# Tuning a minibinder against ribosome hibernation promoting factor

The target is ribosome hibernation promoting factor from Klebsiella oxytoca, a protein that helps bacteria store idle ribosomes. All structures and binding effects described here come from computation, not from experiments.

Target sequence: MQLNITGHNVEITPAMRDFVTAKFSKLEQFFDRINQVYIVLKVEKVTQIADANLHVNGGEIHASAEGQDMYAAIDGLIDKLARQLTKHKDKLKQH

Starting binder, 82 residues: SPEEEEAELEAALMEAYEEIVERLEGEEAEELASRTLSIYLNSPDDIEALREVLAEARRAEGPAVRLLIRVVERMIRFAQNQ

The two are predicted to dock like this:
């Protein structure tokens, strides 16, 4: 898994990078066909947003979440990704 | 050791998760599994959230959901022992 993290109007601190990296490493243990992950952490006006595009076997998964702080936004992103990856894995098994 | 117990718990959760997906037990079972995974990833010590999953899972039917129930019970015990 290749993980790319970009900041837009937000400084990506080492702690934040470690937090994101740890979460996606755990996610890869459950979904072993994640090839590339593109994450954008951004602030638009007053909104904290975590956005991800995942290149997986059989397609691409995109999710976005907002939070009161960036860590909350990342947690919401992980929740949405877990749900979408579950549906993607189920779709592949039906073949 | 706590580290070994966490690894065993993670493996058990992976097994339950894969079984639900492979058996195609339906959207309710998949939602329970994905919510359990999200709790594990984001807030594994949130016993109240785990108990809510447990209550919903006990009302659902299916052999893979019963496996998930056992895993959630283990997650609660692990969180209580931390």
């Amino acid at each position: 898994m290749q993980l790319n993290i970009t900041g837009h109007n937000v400084e990506i601190t080492p702690a934040m990078r470690d937090f994101v990296t740890a979460k996606f490493s755990k996610l890869e243990q459950f979904f072993d066909r994640i090839n590339q992950v593109y994450i954008v952490l951004k602030v638009e006006k007053v909104t904290q947003i975590a956005d991800a595009n995942l290149h997986v076997n059989g397609g691409e998964i995109h999710a976005s979440a907002e939070g009161q702080d960036m860590y909350a936004a990342i947690d919401g992103l992980i929740d949405k990704l877990a749900r979408q990856l579950t549906k993607h894995k189920d779709k592949l098994k039906q073949h | 050791s706590p580290e070994e117990e966490e690894a065993e718990l993670e493996a058990a959760l992976m097994e339950a998760y894969e079984e639900i997906v492979e058996r195609l037990e339906g959207e309710e079972a998949e939602e329970l599994a994905s919510r359990t995974l999200s709790i594990y990833l984001n807030s594994p010590d949130d016993i109240e959230a785990l108990r809510e999953v447990l209550a919903e899972a006990r009302r659902a039917e299916g052999p893979a959901v019963r496996l998930l129930i056992r895993v959630v019970e283990r997650m609660i015990r692990f969180a209580q022992n931390q």

The site is mostly helical. Target residues L27, F30, F31 and I78 offer hydrophobic surface, among charged neighbours such as K23, K26, D79, R83, K89 and D90. The binder faces it with two helices. Each step mutates the reference, meaning the best design so far.

## Step 1: E22D/Y40F/A60G

Problem: Binder E22 forms a salt bridge with target K93, Y40 hydrogen-bonds to target K26 and touches F30, and loop residue A60 makes no lasting contact. What does E22D/Y40F/A60G do?

Solution: It scores below the reference. D22 keeps the salt bridge but stops resting against the lysine, and F40 loses both tyrosine contacts. These losses may matter, though no mutation is isolated.

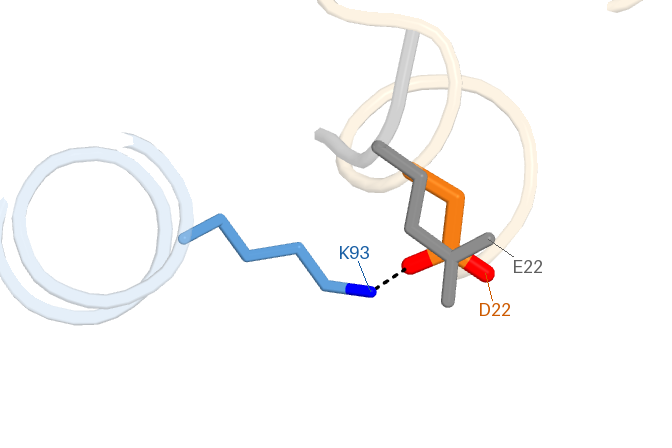
E22D beside target K93, with the old side chain gray, the new one orange and the target's residues blue. Each close-up shows one of several predicted models, with close polar atoms joined by dashes; the discussion ignores those that don't recur across predictions.

## Step 2: L13Y/L41E/N42H

Problem: Binder L13 touches target F30. On helix 2, L41 lies against target K26 and I78, while N42 hydrogen-bonds to target K23 and the D75 backbone. How does L13Y/L41E/N42H fare?

Solution: It ranks far lower, with no reliable binding arrangement predicted. Putting a charge beside hydrophobic target I78 is one plausible cause, and disturbing the asparagine's hydrogen bonds is another.

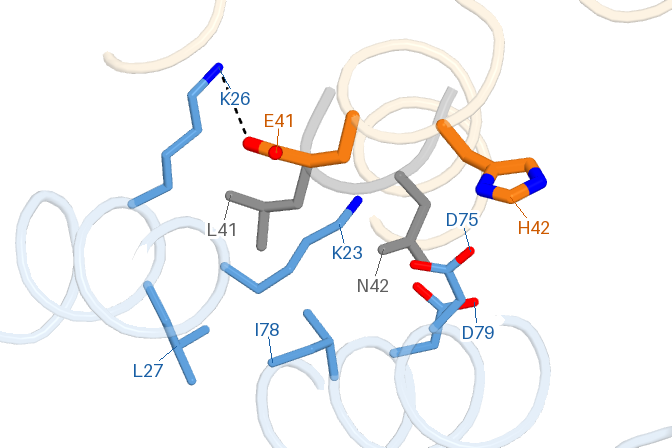
L41E and N42H among target K23, K26, L27, D75, I78 and D79.

## Step 3: M14V/E31R

Problem: Binder M14 rests on target F30, and E31 pairs with target R83. What comes of M14V/E31R?

Solution: The ranking hardly moves, so the reference stays. V14 touches target Q29 and F30, while R31 has no steady partner. Gains on helix 1 may offset the lost salt bridge, or neither may matter much.

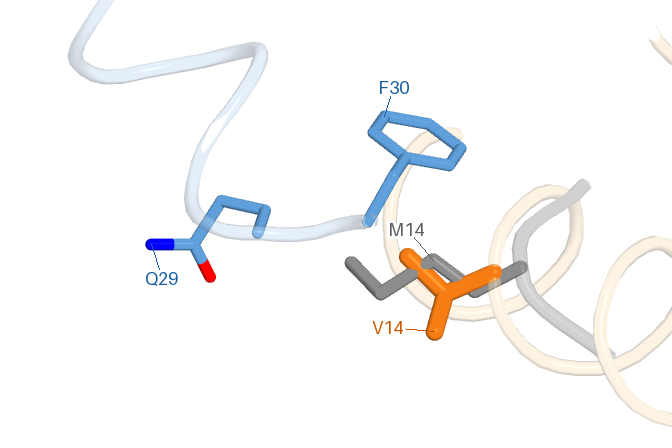
M14V beside target Q29 and F30.

## Step 4: S34A/Y40F

Problem: Binder S34 touches target R83, and Y40 meets target K26 and F30. What if S34A/Y40F removes both hydroxyls?

Solution: The design scores about level with the reference and is set aside. A34 still touches target R83, while F40 only grazes target K26. The tyrosine's hydrogen bond appears dispensable here.

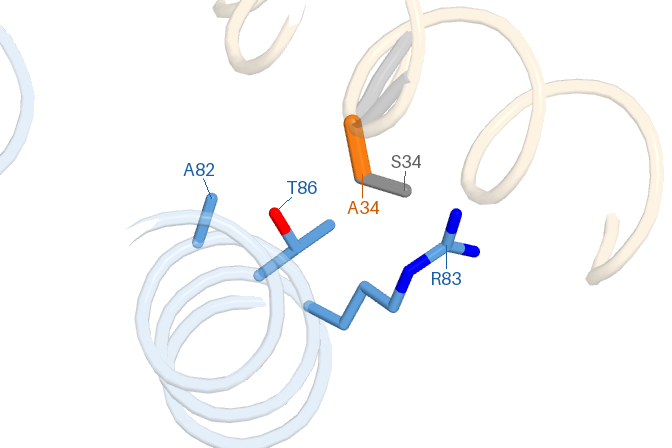
S34A near target A82, R83 and T86.

## Step 5: L24N/E30Q/S38R

Problem: Binder loop residue L24 touches target Q94, E30 sits against target T86 and the like-charged D90, and S38 hydrogen-bonds to target D79. Where does L24N/E30Q/S38R land?

Solution: It ranks about the same and is not kept. However, the binder docks differently: N24 has no lasting contact, and Q30 and R38 merely brush target P14 and D18, respectively. Similar rankings can hide different interfaces.

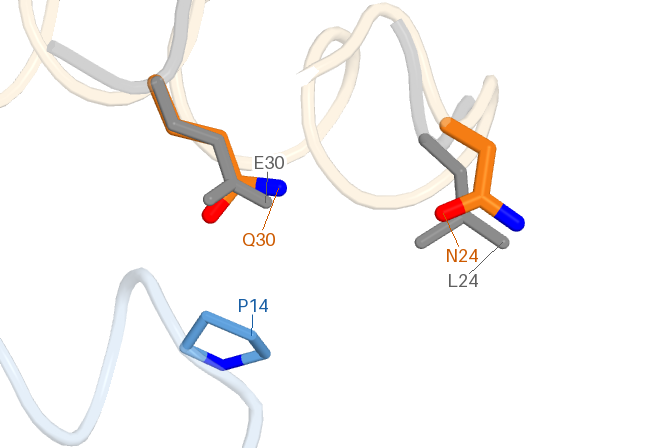
E30Q and L24N with target P14, the old binder overlaid on the new pose.

## Step 6: V21L

Problem: Binder V21, on helix 1, touches target K89 and D90. Does the longer side chain of V21L change anything?

Solution: The rank is essentially unchanged, and valine stays. L21 touches target K89 but not D90, and binder L24 leaves target Q94. The extra carbon seems to find nothing useful in this setting.

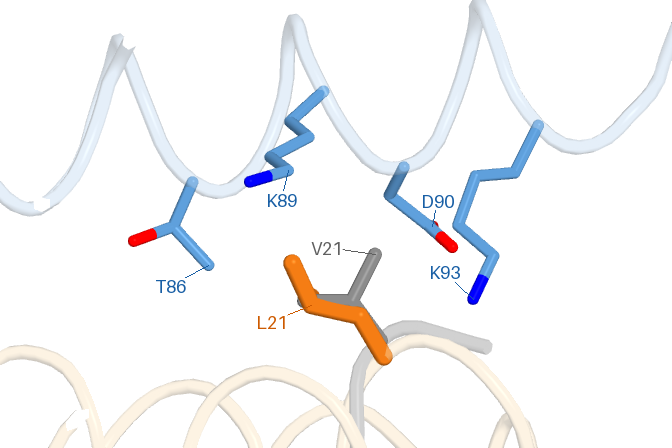
V21L near target T86, K89, D90 and K93.

## Step 7: N42Q

Problem: Binder N42 hydrogen-bonds to target K23 and the D75 backbone, and nestles against target I78. What happens when N42Q lengthens it by one carbon?

Solution: The design scores far below the reference and can no longer be placed reliably on the target. Since glutamine keeps the amide, reach is the likely issue: asparagine seems to fit the spacing of its partners.

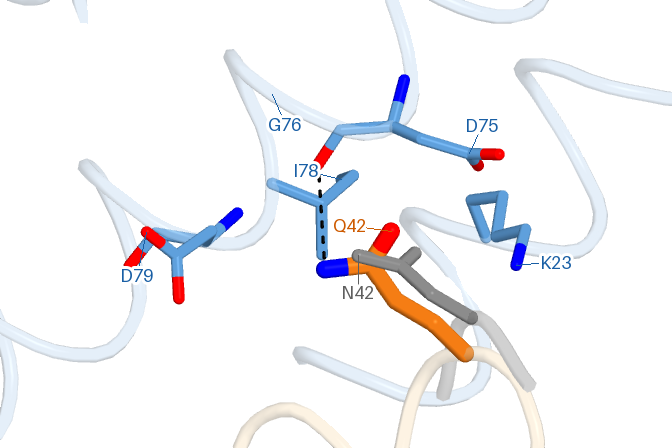
N42Q among target K23, D75, G76, I78 and D79.

## Step 8: S34A/S38A

Problem: On helix 2, binder S34 touches target R83 and S38 hydrogen-bonds to target D79. How does S34A/S38A compare?

Solution: It scores slightly above the reference and replaces it. Both alanines stay against the same target residues, although the hydrogen bond is gone. The contacts do not explain the gain, but alanine's preference for helices might.

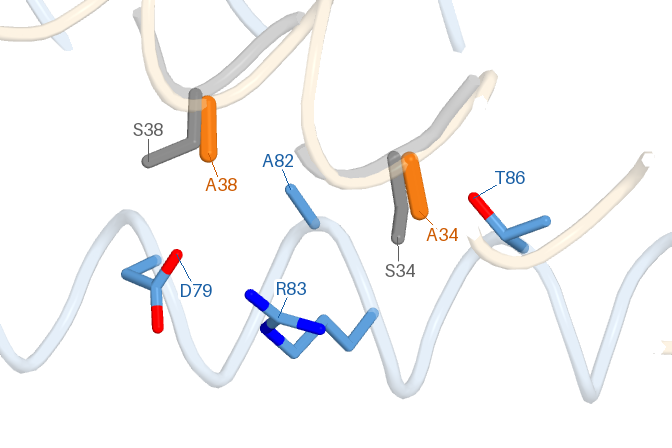
S34A and S38A facing target D79, A82, R83 and T86.

## Step 9: M14L/E30Q/L41D

Problem: Binder M14 now touches target Q29 and F30, E30 lies by target D90, and L41 covers target K26 and I78. What follows from M14L/E30Q/L41D?

Solution: This variant ranks far lower, and its placement is uncertain. As in step 2, an acid replaces L41, which suggests the position needs hydrophobic character. Both times, though, other mutations come along.

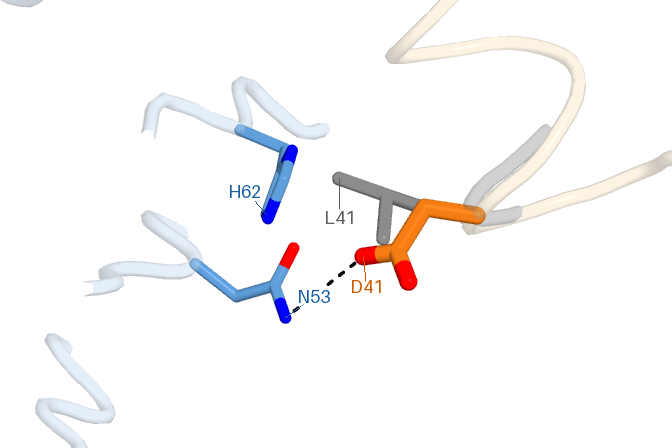
L41D with target N53 and H62, the old binder overlaid on the new pose.

## Step 10: E31R

Problem: Binder E31 forms a salt bridge with target R83. What does the charge reversal E31R do alone?

Solution: It ranks slightly higher and joins the two alanines in the reference. R31 hardly reaches target R83, but binder R35 no longer sits near that like charge and pairs with target D79. The benefit may therefore be indirect. It may also depend on context, since step 3, with M14V and both serines, shows no gain.

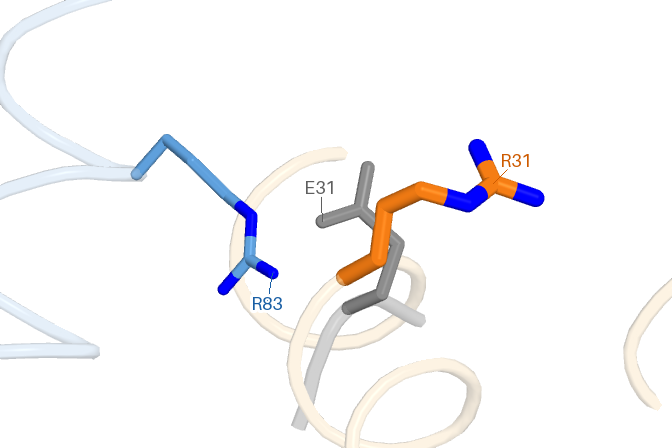
E31R beside target R83.

## Step 11: E10D/V21L/E22D

Problem: Along helix 1, binder E10 touches target F30, V21 meets target K89 and D90, and E22 leans on target K93. What about E10D/V21L/E22D?

Solution: The combination scores below the reference. D10 and D22 form salt bridges with target K26 and K89, and L21 reaches target F31, T86 and K89. Meanwhile, binder L13 leaves target F30, and Y17 loses target F31 and its hydrogen bond to T86. Those losses may outweigh the new charge pairs.

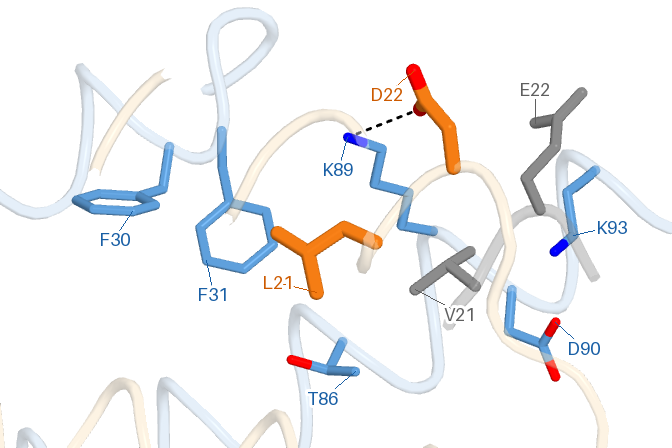
V21L and E22D with target F30, F31, T86, K89, D90 and K93.

## Step 12: Y17R/R31D/A34Y

Problem: Binder Y17 touches target F31 and hydrogen-bonds to T86, R31 skims target R83, and A34 sits against target R83 and T86. How does Y17R/R31D/A34Y rank?

Solution: It falls far below the reference, with no dependable docking. Losing the ring at 17 or crowding position 34 could each be responsible, and the acid at 31 cannot be excluded.

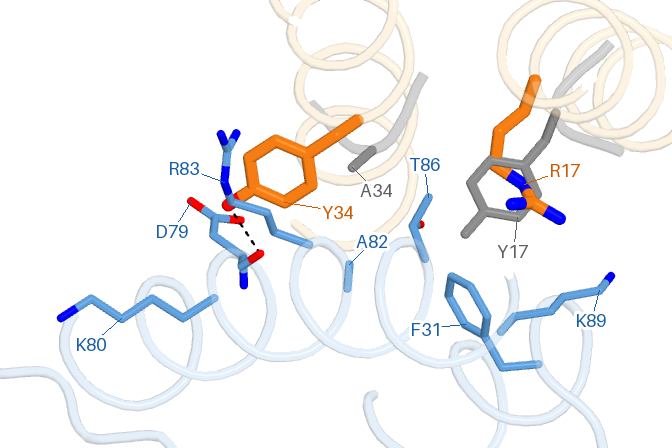
Y17R and A34Y among target F31, D79, K80, A82, R83, T86 and K89.

## Step 13: E10T/A38Y

Problem: Binder E10 contacts target F30, and A38 lies against target D79. What is the effect of E10T/A38Y?

Solution: The pair ranks far lower, and the prediction settles on no trustworthy complex. Tyrosine may be too large for the space alanine occupies, although E10T could contribute.

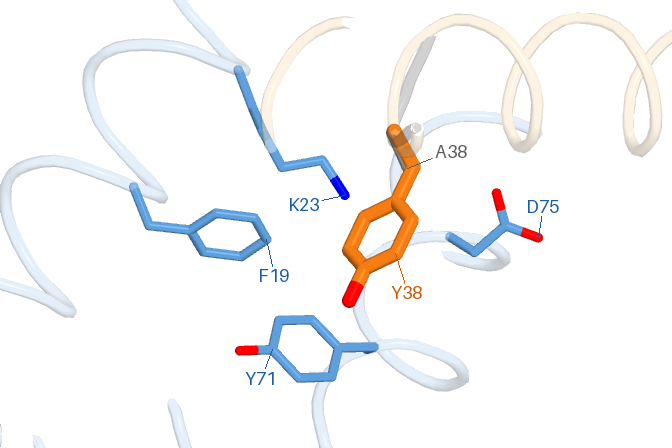
A38Y with target F19, K23, Y71 and D75, the old binder overlaid on the new pose.

## Step 14: Y17F/E30S/A38Y

Problem: Binder Y17 engages target F31 and T86, E30 neighbours target D90, and A38 touches target D79. Where does Y17F/E30S/A38Y end up?

Solution: It scores far below the reference, again without a clear binding mode. A38Y is shared with step 13, strengthening the suspicion of crowding, but Y17F also removes a hydrogen-bonding hydroxyl.

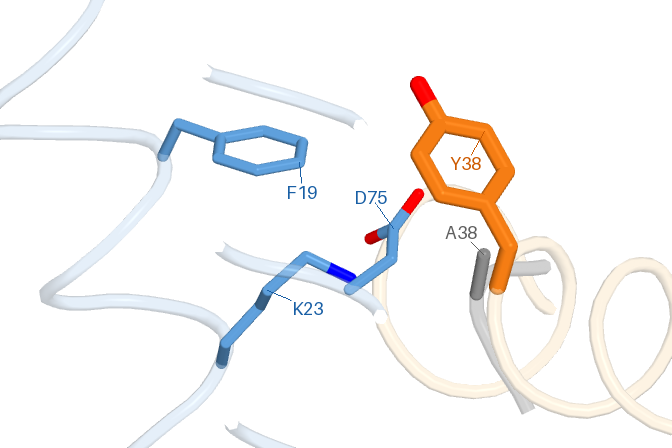
A38Y with target F19, K23 and D75, the old binder overlaid on the new pose.

## Step 15: E10D/M14A/V21L

Problem: Binder E10 and M14 both touch target F30, while V21 meets target K89 and D90. What does E10D/M14A/V21L bring?

Solution: It ranks far higher and becomes the reference. D10 forms a salt bridge with target K26, and A14 fits against target Q29 and F30. L21 touches target T86 and K89 and makes a backbone hydrogen bond to K93. Binder E27 and E30 gain salt bridges with target K87 and R83, while R35 loses its bridge to target D79.

Step 11 shares E10D and V21L, so the difference lies in adding M14A, keeping E22, or both. A smaller residue at 14 may let the helices settle more favorably, with binder Y17 retaining its ring contact and hydrogen bond.

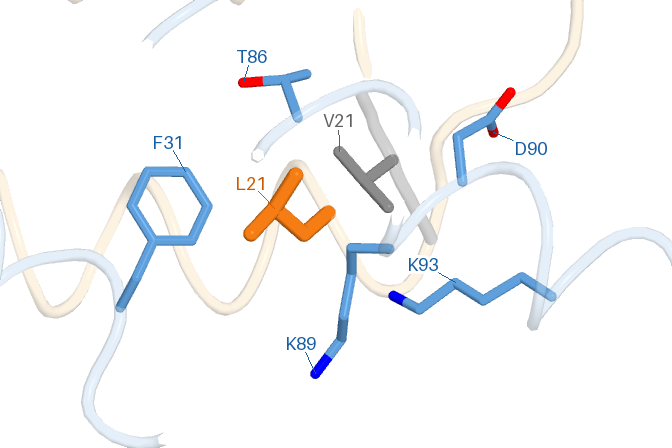
V21L near target F31, T86, K89, D90 and K93.

## The resulting design: E10D/M14A/V21L/E31R/S34A/A38 from S38A

The best design carries the mutations of steps 8, 10 and 15. It ranks far higher than the start, and its interface is predicted with confidence.

Final sequence: SPEEEEAELDAALAEAYEEILERLEGEEAERLAARTLAIYLNSPDDIEALREVLAEARRAEGPAVRLLIRVVERMIRFAQNQ

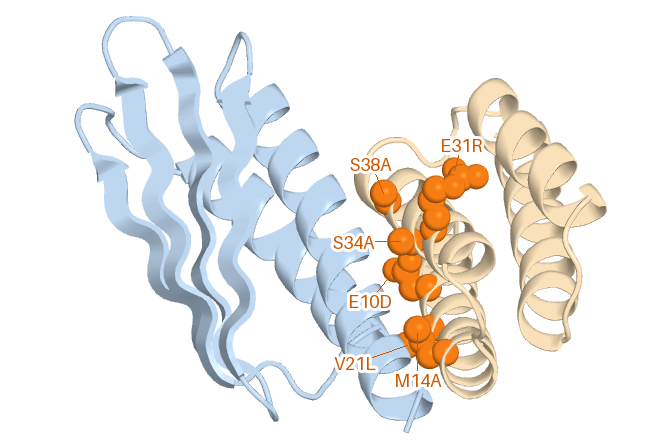
The whole final complex, with the target pale blue, the binder pale orange and side chains that differ from the start as orange spheres.

## What this target wants

The predictions favor a hydrophobic centre, with binder L13, Y17, L37 and Y40 gathered around target F30 and F31, and Y17 also hydrogen-bonding to target T86. On helix 2, they favor leucine at 41 and, most clearly, asparagine at 42, where even glutamine ranks far lower.

Alanine suits binder positions 14, 34 and 38, though each arrives with other mutations, and leucine at 21 brings no gain alone. Around the edge, binder acids at 6, 10, 27 and 30 pair with target K26, R83 and K87.

The predictions argue against lengthening N42 and, less directly, against acids at 41, bulky rings at 34 or 38, replacing Y17 and shortening E22. They appear to favor extra salt bridges when the contacts around the target's two phenylalanines are preserved.